# Substitutions in a minibinder against Listeria RelE

The target is the addiction module toxin RelE from Listeria.

Target sequence: MKFELTREFIYVDEFDRSAQKYGFTSRDYFHIEQLLLSDPKKGTVLQFANGLRKLRYAPIRFKSGKSGGFRIFYVDIESYNIVVMITLINKREADNLTDEELRYLGKFVVQLKQLYMNKEW

Starting binder sequence: MSSGVSKAQAVENLRKLLKLLREYLIEKGITDPAVQERYLDVIEILQEMLAKGVKDAEAYIKREVPEEFQEFAIEIIKRFRA

Folding the sequences together gives this model.
């Protein structure tokens, strides 16, 4: 099967701030996008978060295992062929967001979906 | 110290460069991950060029990009400006 663009990527400012904090480069962005283009539903769906997904990502530069990897939080809005990159956390900080954070982001996801449903096409 | 673009603009530039890279790779049928990594090296050079606010992109590319990738780099910048 030939590789084709099946999704466009939208990055929330919080994602980019966290990525910069952890030294993400063009390679990290490219590799994360490659994973999600091959399977936008690769990340596990989080309960009570309206379709928010968590993807494991471990850049090769952290191969020592001491820092571990990252958790990428995103939503796949399949009807519009859009993946929205929400935030990321270092595994050393937590394997997941708190329940309060998840509920907040779940409401944000609902707002994003409503915005795109109202978008001109 | 860099006198180029803002942080927000630099991220936006990177997004556009990565989209253009993927379109180019698809157009040329380049699927080998090892080959794609070499194109990513060039994207990083172009990202730095844009971050510095370089005005003469073609001169920068001829100086900083390996000869075998200069045509690619020029094409990407043409598409970036379009």
């Amino acid at each position: 099967m030939k590789f084709e663009l099946t999704r466009e990527f939208i990055y929330v400012d919080e994602f980019d701030r966290s990525a910069q904090k952890y030294g993400f480069t063009s390679r990290d962005y490219f590799h994360i996008e490659q994973l999600l283009l091959s399977d936008p539903k690769k990340g596990t769906v989080l309960q009570f978060a309206n379709g928010l997904r968590k993807l494991r990502y471990a850049p090769i530069r952290f191969k020592s295992g001491k820092s571990g990897g990252f958790r990428i939080f995103y939503v796949d809005i399949e009807s519009y062929n859009i993946v929205v990159m929400i935030t990321l956390i270092n595994k050393r900080e937590a394997d997941n967001l708190t329940d309060e954070e998840l509920r907040y982001l779940g409401k944000f996801v609902v707002q994003l979906k409503q915005l795109y449903m109202n978008k001109e096409w | 110290m860099s006198s180029g673009v803002s942080k927000a603009q630099a991220v936006e530039n990177l997004r556009k460069l990565l989209k253009l890279l993927r379109e180019y790779l698809i157009e040329k049928g380049i699927t080998d991950p090892a080959v794609q990594e070499r194109y990513l090296d060039v994207i990083e050079i172009l990202q730095e060029m844009l971050a510095k606010g370089v005005k003469d992109a073609e001169a920068y590319i001829k100086r900083e990009v390996p000869e075998e990738f200069q045509e690619f780099a020029i094409e990407i910048i043409k598409r970036f400006r379009a």

All structures and binding effects described here are computed predictions, not experimental measurements.

## Design 1

With p.Lys7Phe, predicted affinity is lower than for the starting binder, which remains the reference. Lys7, in binder helix 1, rests against target Gln20. The substituted binder cannot be placed reliably on the target, so its contacts offer no explanation.

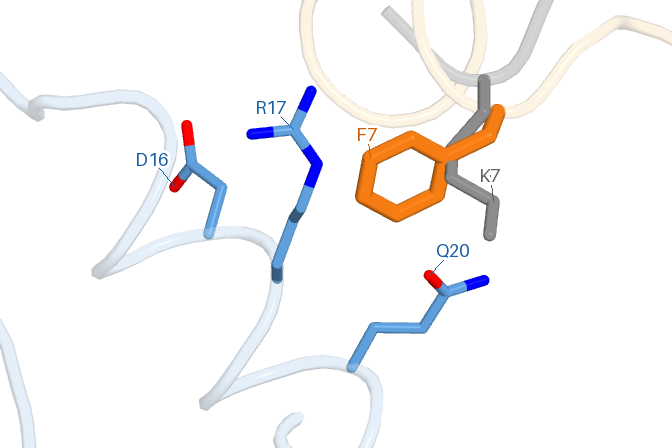
p.Lys7Phe near target Asp16, Arg17 and Gln20, with the old side chain gray, the new one orange and target residues blue. Each close-up shows one of several predicted models, with close polar atoms joined by dashes; a bond that most other predictions lack is treated as absent in the text.

## Design 2

p.Arg15Leu ranks lower than the reference. Arg15 in helix 1 lies against target Tyr11 and forms a salt bridge with target Asp16. Leucine cannot pair with that acid, a plausible cost, although the new binding mode is uncertain.

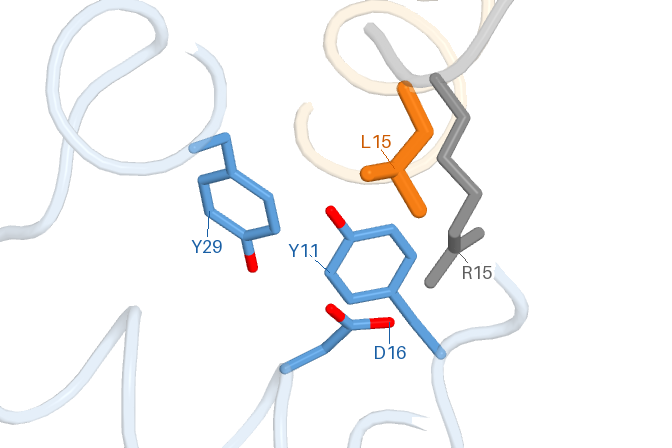
p.Arg15Leu beside target Tyr11, Asp16 and Tyr29.

## Design 3

p.Val11Gln ranks higher and becomes the reference. Valine at this helix 1 position only touches target Asp16, whereas glutamine keeps the contact and adds a hydrogen bond. An amide probably suits the charged carboxylate better than a small hydrocarbon does.

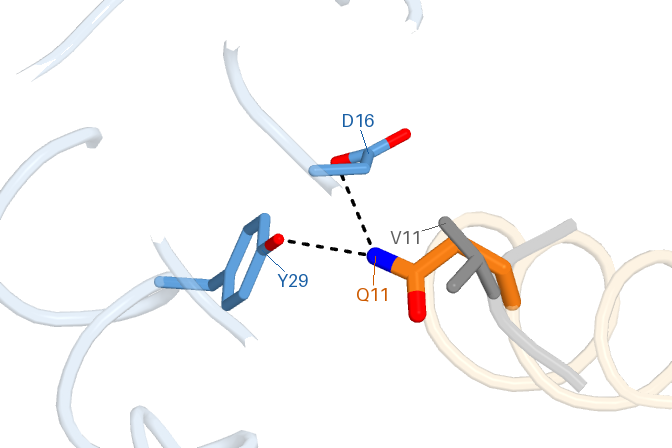
p.Val11Gln with target Asp16 and Tyr29.

## Design 4

Predicted affinity is lower for p.Lys19Ala, so the lysine stays. From helix 1, Lys19 makes a salt bridge with target Glu8. Alanine, short and uncharged, finds no lasting partner, which suggests that the charge pair contributes.

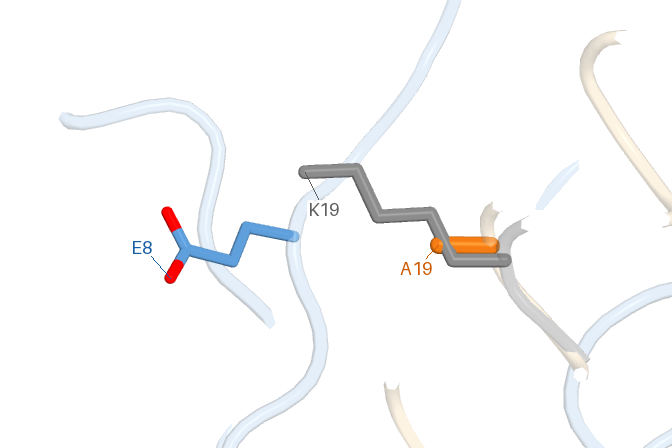
p.Lys19Ala and target Glu8.

## Design 5

The helix 2 combination p.Leu40Tyr + p.Asp41His + p.Glu44Ile ranks far lower. In the reference, Leu40 sits against target Arg27 and Phe30, both acids form salt bridges with Arg27, and Glu44 hydrogen-bonds to target Ser26. The new design has no dependable modelled placement. Removing two negative charges around the arginine may be costly, but that cannot be separated from the added bulk at position 40.

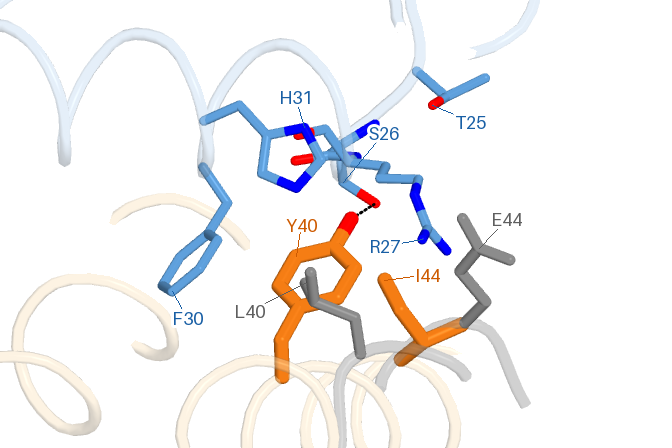
p.Leu40Tyr and p.Glu44Ile around target Ser26, Arg27 and Phe30.

## Design 6

For p.Gln36Asp + p.Asp41Phe + p.Gln47Asn, predicted affinity is far lower. Both original helix 2 glutamines are peripheral, with Gln36 grazing target Phe30 and Gln34, and Gln47 grazing target Ser26. Losing the salt bridge from Asp41 to target Arg27 is a candidate cause, as in design 5. However, the new complex is too uncertain to interpret, and neither design isolates position 41.

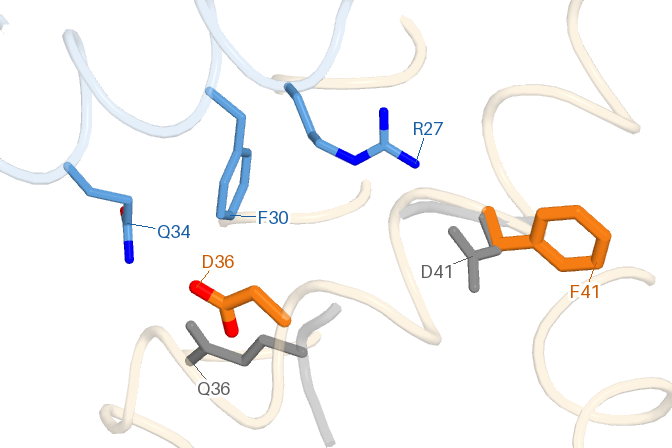
p.Gln36Asp and p.Asp41Phe near target Arg27, Phe30 and Gln34.

## Design 7

p.Lys7Tyr leaves predicted affinity about unchanged and is not kept. Where Lys7 only brushes target Gln20, tyrosine lies against target Asp16 and Gln20 and hydrogen-bonds to the Asp16 backbone. The extra contacts bring no evident benefit.

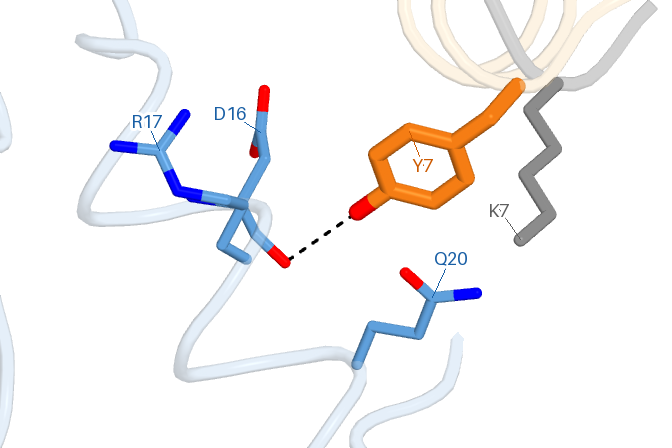
p.Lys7Tyr beside target Asp16, Arg17 and Gln20.

## Design 8

p.Gln11Asp + p.Glu37Asn + p.Glu44Gln ranks lower than the reference. Position 11 loses its contact with target Asp16, perhaps because the two acids repel. In helix 2, both salt bridges to target Arg27 give way to hydrogen bonds, one involving backbone, while position 37 still bonds to target His31.

The binder also shifts. Its Arg22 and Pro33 gain contacts with target Gln34 and His31, respectively, but Leu14 and Leu18 leave target Tyr29, and Leu14 also leaves target Ser26. No single substitution can be blamed.

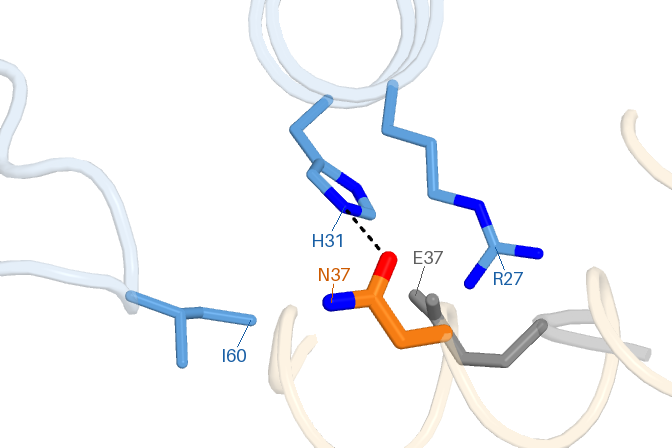
p.Glu37Asn with target Arg27, His31 and Ile60.

## Design 9

p.Lys7Phe, now made alongside Gln11, ranks higher and joins the reference. The ring covers target Asp16 and Gln20, where lysine only skims Gln20, and this broader contact may explain the gain. Binder Glu44 meanwhile loses its hydrogen bond to target Ser26. The same substitution ranks lower with Val11 in design 1, so its value appears to depend on the neighbor one helical turn away.

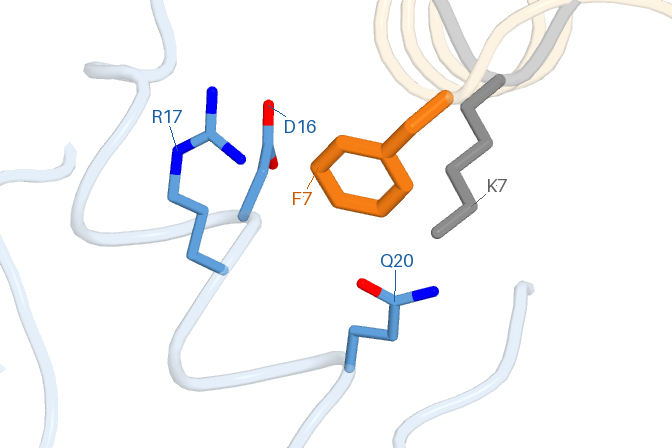
p.Lys7Phe near target Asp16, Arg17 and Gln20.

## Design 10

p.Glu23Met ranks about level with the reference and is not carried forward. Glu23 in helix 1 has no persistent target partner, while methionine reaches target Leu5. This added hydrophobic contact seems to matter little.

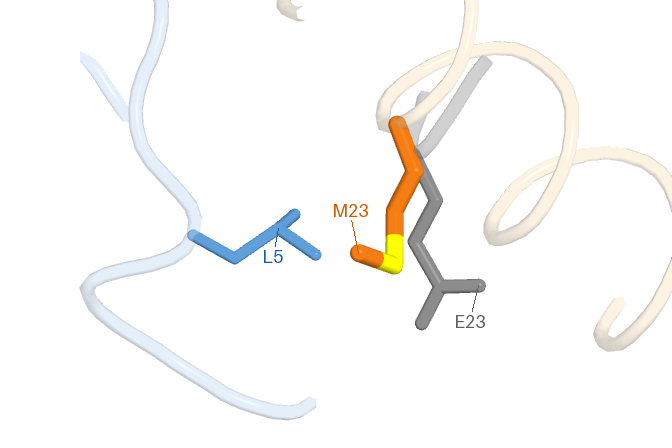
p.Glu23Met and target Leu5.

## Design 11

Predicted affinity is essentially unchanged with p.Phe7Asp + p.Gln11His + p.Gln47Leu, and the reference stands. Asp7 gives up contact with target Asp16 but hydrogen-bonds to target Gln20. His11 touches both, without glutamine's hydrogen bonds to target Asp16 and Tyr29. Position 47 stays at the fringe of target Ser26.

Elsewhere, binder Leu18 gains contact with Ser26, and Glu44 trades its salt bridge with target Arg27 for hydrogen bonds to Ser26. Gains and losses may roughly cancel.

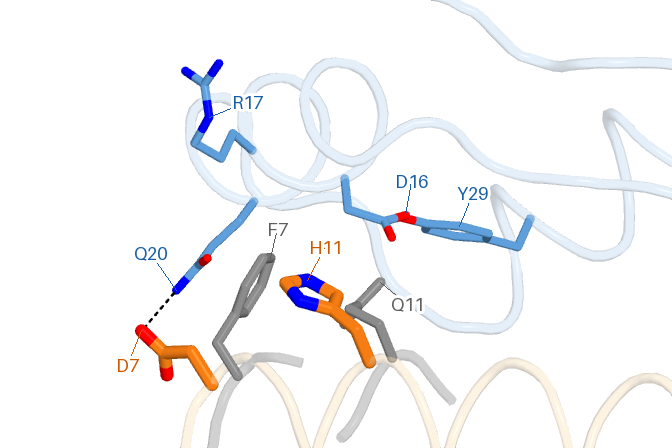
p.Gln11His and p.Phe7Asp among target Asp16, Arg17, Gln20 and Tyr29.

## Design 12

p.Leu21Met ranks lower. Either side chain at this helix 1 position meets target Phe30, but with methionine, binder Leu25 loses its own contact with that ring. Branched leucine may hold the hydrophobic cluster together better. A regained hydrogen bond from binder Glu44 to target Ser26 does not compensate.

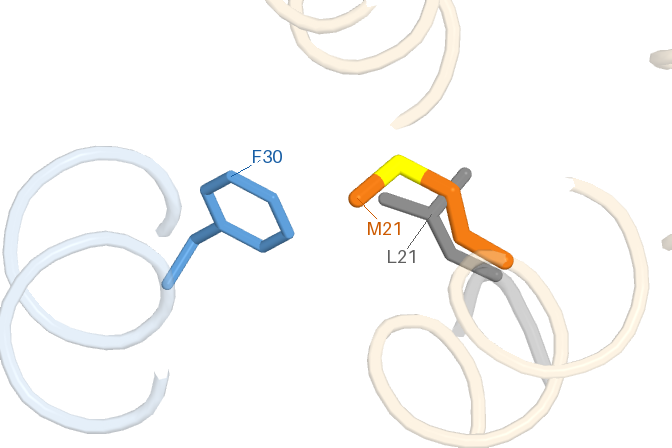
p.Leu21Met beside target Phe30.

## Design 13

With p.Phe7Gly, predicted affinity is lower. The ring's contacts with target Asp16 and Gln20 disappear, and nothing replaces them. That loss is a likely cause, and glycine's flexibility may also weaken helix 1.

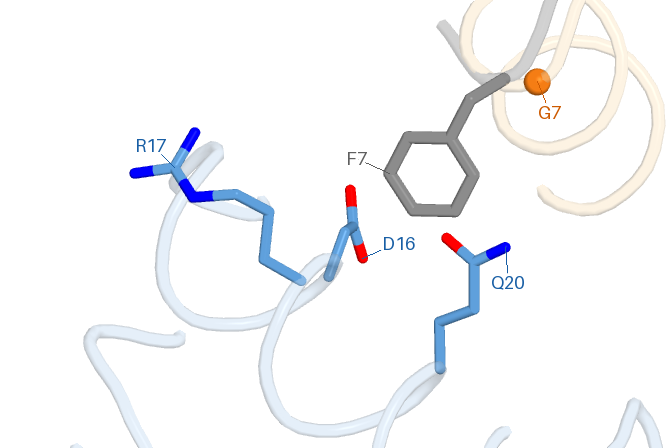
p.Phe7Gly with target Asp16, Arg17 and Gln20.

## Design 14

p.Glu37Thr ranks lower than the reference. Glu37 extends from helix 2 to form a salt bridge with target Arg27 and a hydrogen bond with target His31. Threonine scarcely reaches Arg27 and makes neither bond. Although binder Glu44 regains its bond to target Ser26, the result suggests that length and negative charge are useful at position 37.

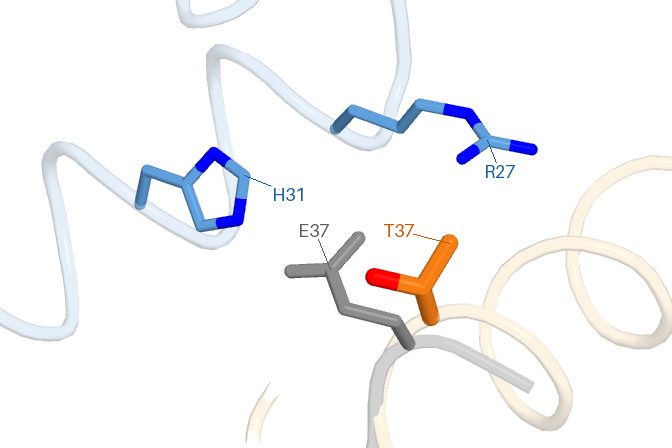
p.Glu37Thr near target Arg27 and His31.

## Design 15

Predicted affinity is higher for p.Leu14Lys + p.Lys19Arg + p.Arg22Phe, and all three helix 1 substitutions enter the reference. Lys14 retains leucine's contacts with target Ser26 and Tyr29 and adds a hydrogen bond to Tyr29. Arg19 preserves the salt bridge with target Glu8, while also touching target Leu5 and hydrogen-bonding to the backbone of target Arg7.

Arg22 pairs with target Glu33 and touches target Leu37. Phe22 loses the salt bridge but settles among target Phe3, Leu5, Phe30, Glu33, Gln34 and Leu37, a largely hydrophobic patch that plausibly suits an aromatic ring. Binder Thr31 also gains contact with target Met1, and Gln47 a hydrogen bond to Ser26. The credit belongs to the combination.

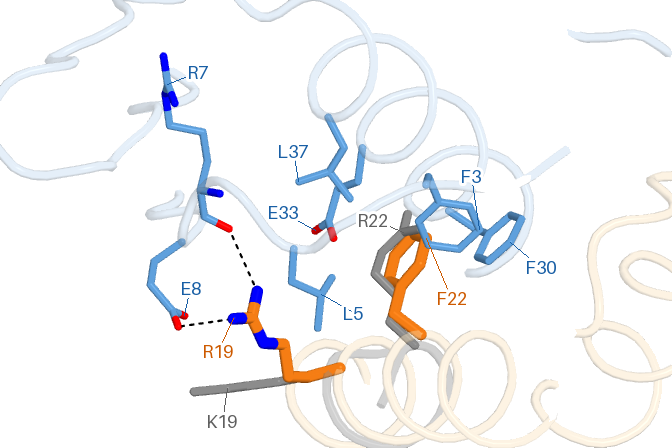
p.Arg22Phe and p.Lys19Arg among target Phe3, Leu5, Arg7, Glu8, Phe30, Glu33 and Leu37.

## Design 16

p.Glu44Asp ranks about the same, so glutamate stays. Both acids form a salt bridge from helix 2 to target Arg27, suggesting that a shorter side chain is tolerated here.

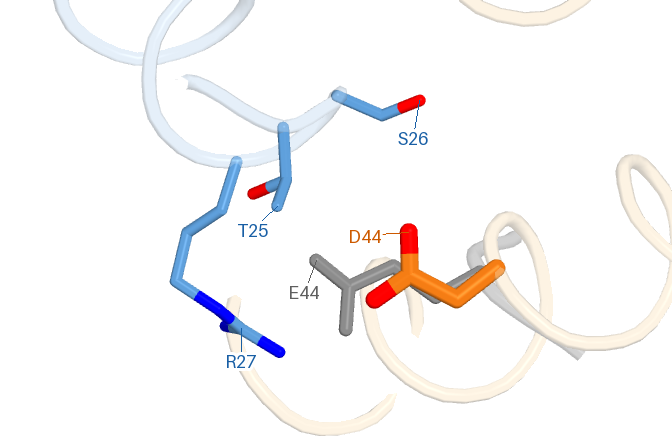
p.Glu44Asp beside target Thr25, Ser26 and Arg27.

## Design 17

With p.Gln11Ile + p.Lys14Thr + p.Phe22Tyr, predicted affinity is far lower. Ile11 still touches target Asp16. Thr14 keeps target Ser26 but loses both the packing and the hydrogen bond with target Tyr29. Tyr22 remains against target Phe3, Leu5 and Phe30 and hydrogen-bonds to target Glu33, but no longer packs against Glu33, Gln34 or Leu37.

Binder Arg19, though unchanged, loses its contacts with target Leu5, Arg7 and Glu8. New contacts from binder Glu44 to target Arg27 and from Gln47 to the Ser26 backbone do not make up the difference. The losses along helix 1 probably explain the drop, but each substitution's share is unknown.

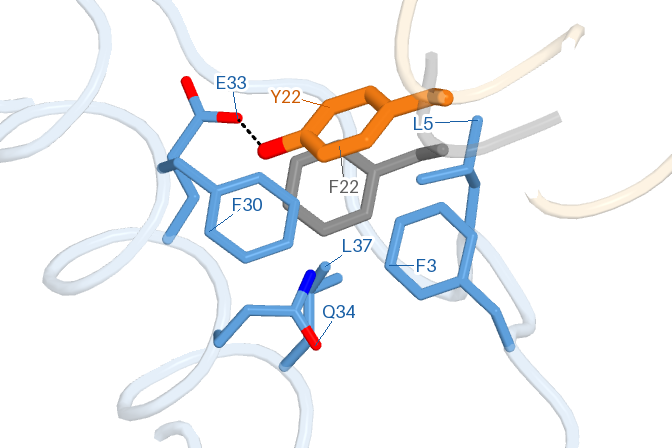
p.Phe22Tyr among target Phe3, Leu5, Phe30, Glu33, Gln34 and Leu37.

## Final design and what the predictions favor

The best overall is design 15, carrying p.Lys7Phe + p.Val11Gln + p.Leu14Lys + p.Lys19Arg + p.Arg22Phe. Its predicted affinity is far higher than the starting binder's, and its interface is modelled with confidence.

Final binder sequence: MSSGVSFAQAQENKRKLLRLLFEYLIEKGITDPAVQERYLDVIEILQEMLAKGVKDAEAYIKREVPEEFQEFAIEIIKRFRA

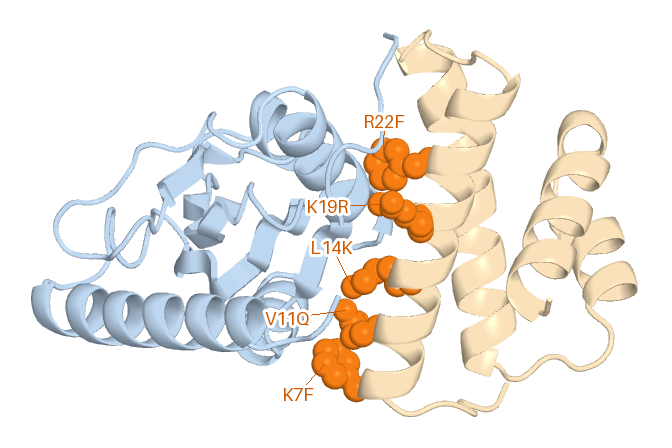
The final complex, with the target pale blue, the binder pale orange and side chains that differ from the start as orange spheres.

The predictions favor a hydrophobic center flanked by matched charges. Binder Leu18, Leu21, Phe22, Leu25 and Leu40 surround target Phe30, while Phe22 and Ile26 cover target Phe3 and Leu5. Phe22 is supported only as part of a set with Lys14, which bonds to target Tyr29, and Arg19.

Along helix 1, long positive side chains are favored at positions 15 and 19, facing target Asp16 and Glu8. Glutamine at 11 with phenylalanine at 7 suits the surface around target Asp16 and Gln20, although a design with Asp7, His11 and Leu47 ranks similarly. On helix 2, the predictions favor acids at 37, 41 and 44 around target Arg27. The evidence is most direct for Glu37, and position 44 accepts either acid.

The predictions argue against leucine at 15, alanine at 19, threonine at 37, glycine at 7 and methionine at 21, and against replacing several helix 2 acids at once. Extra contacts alone, as with tyrosine at 7 or methionine at 23, do not ensure higher predicted affinity.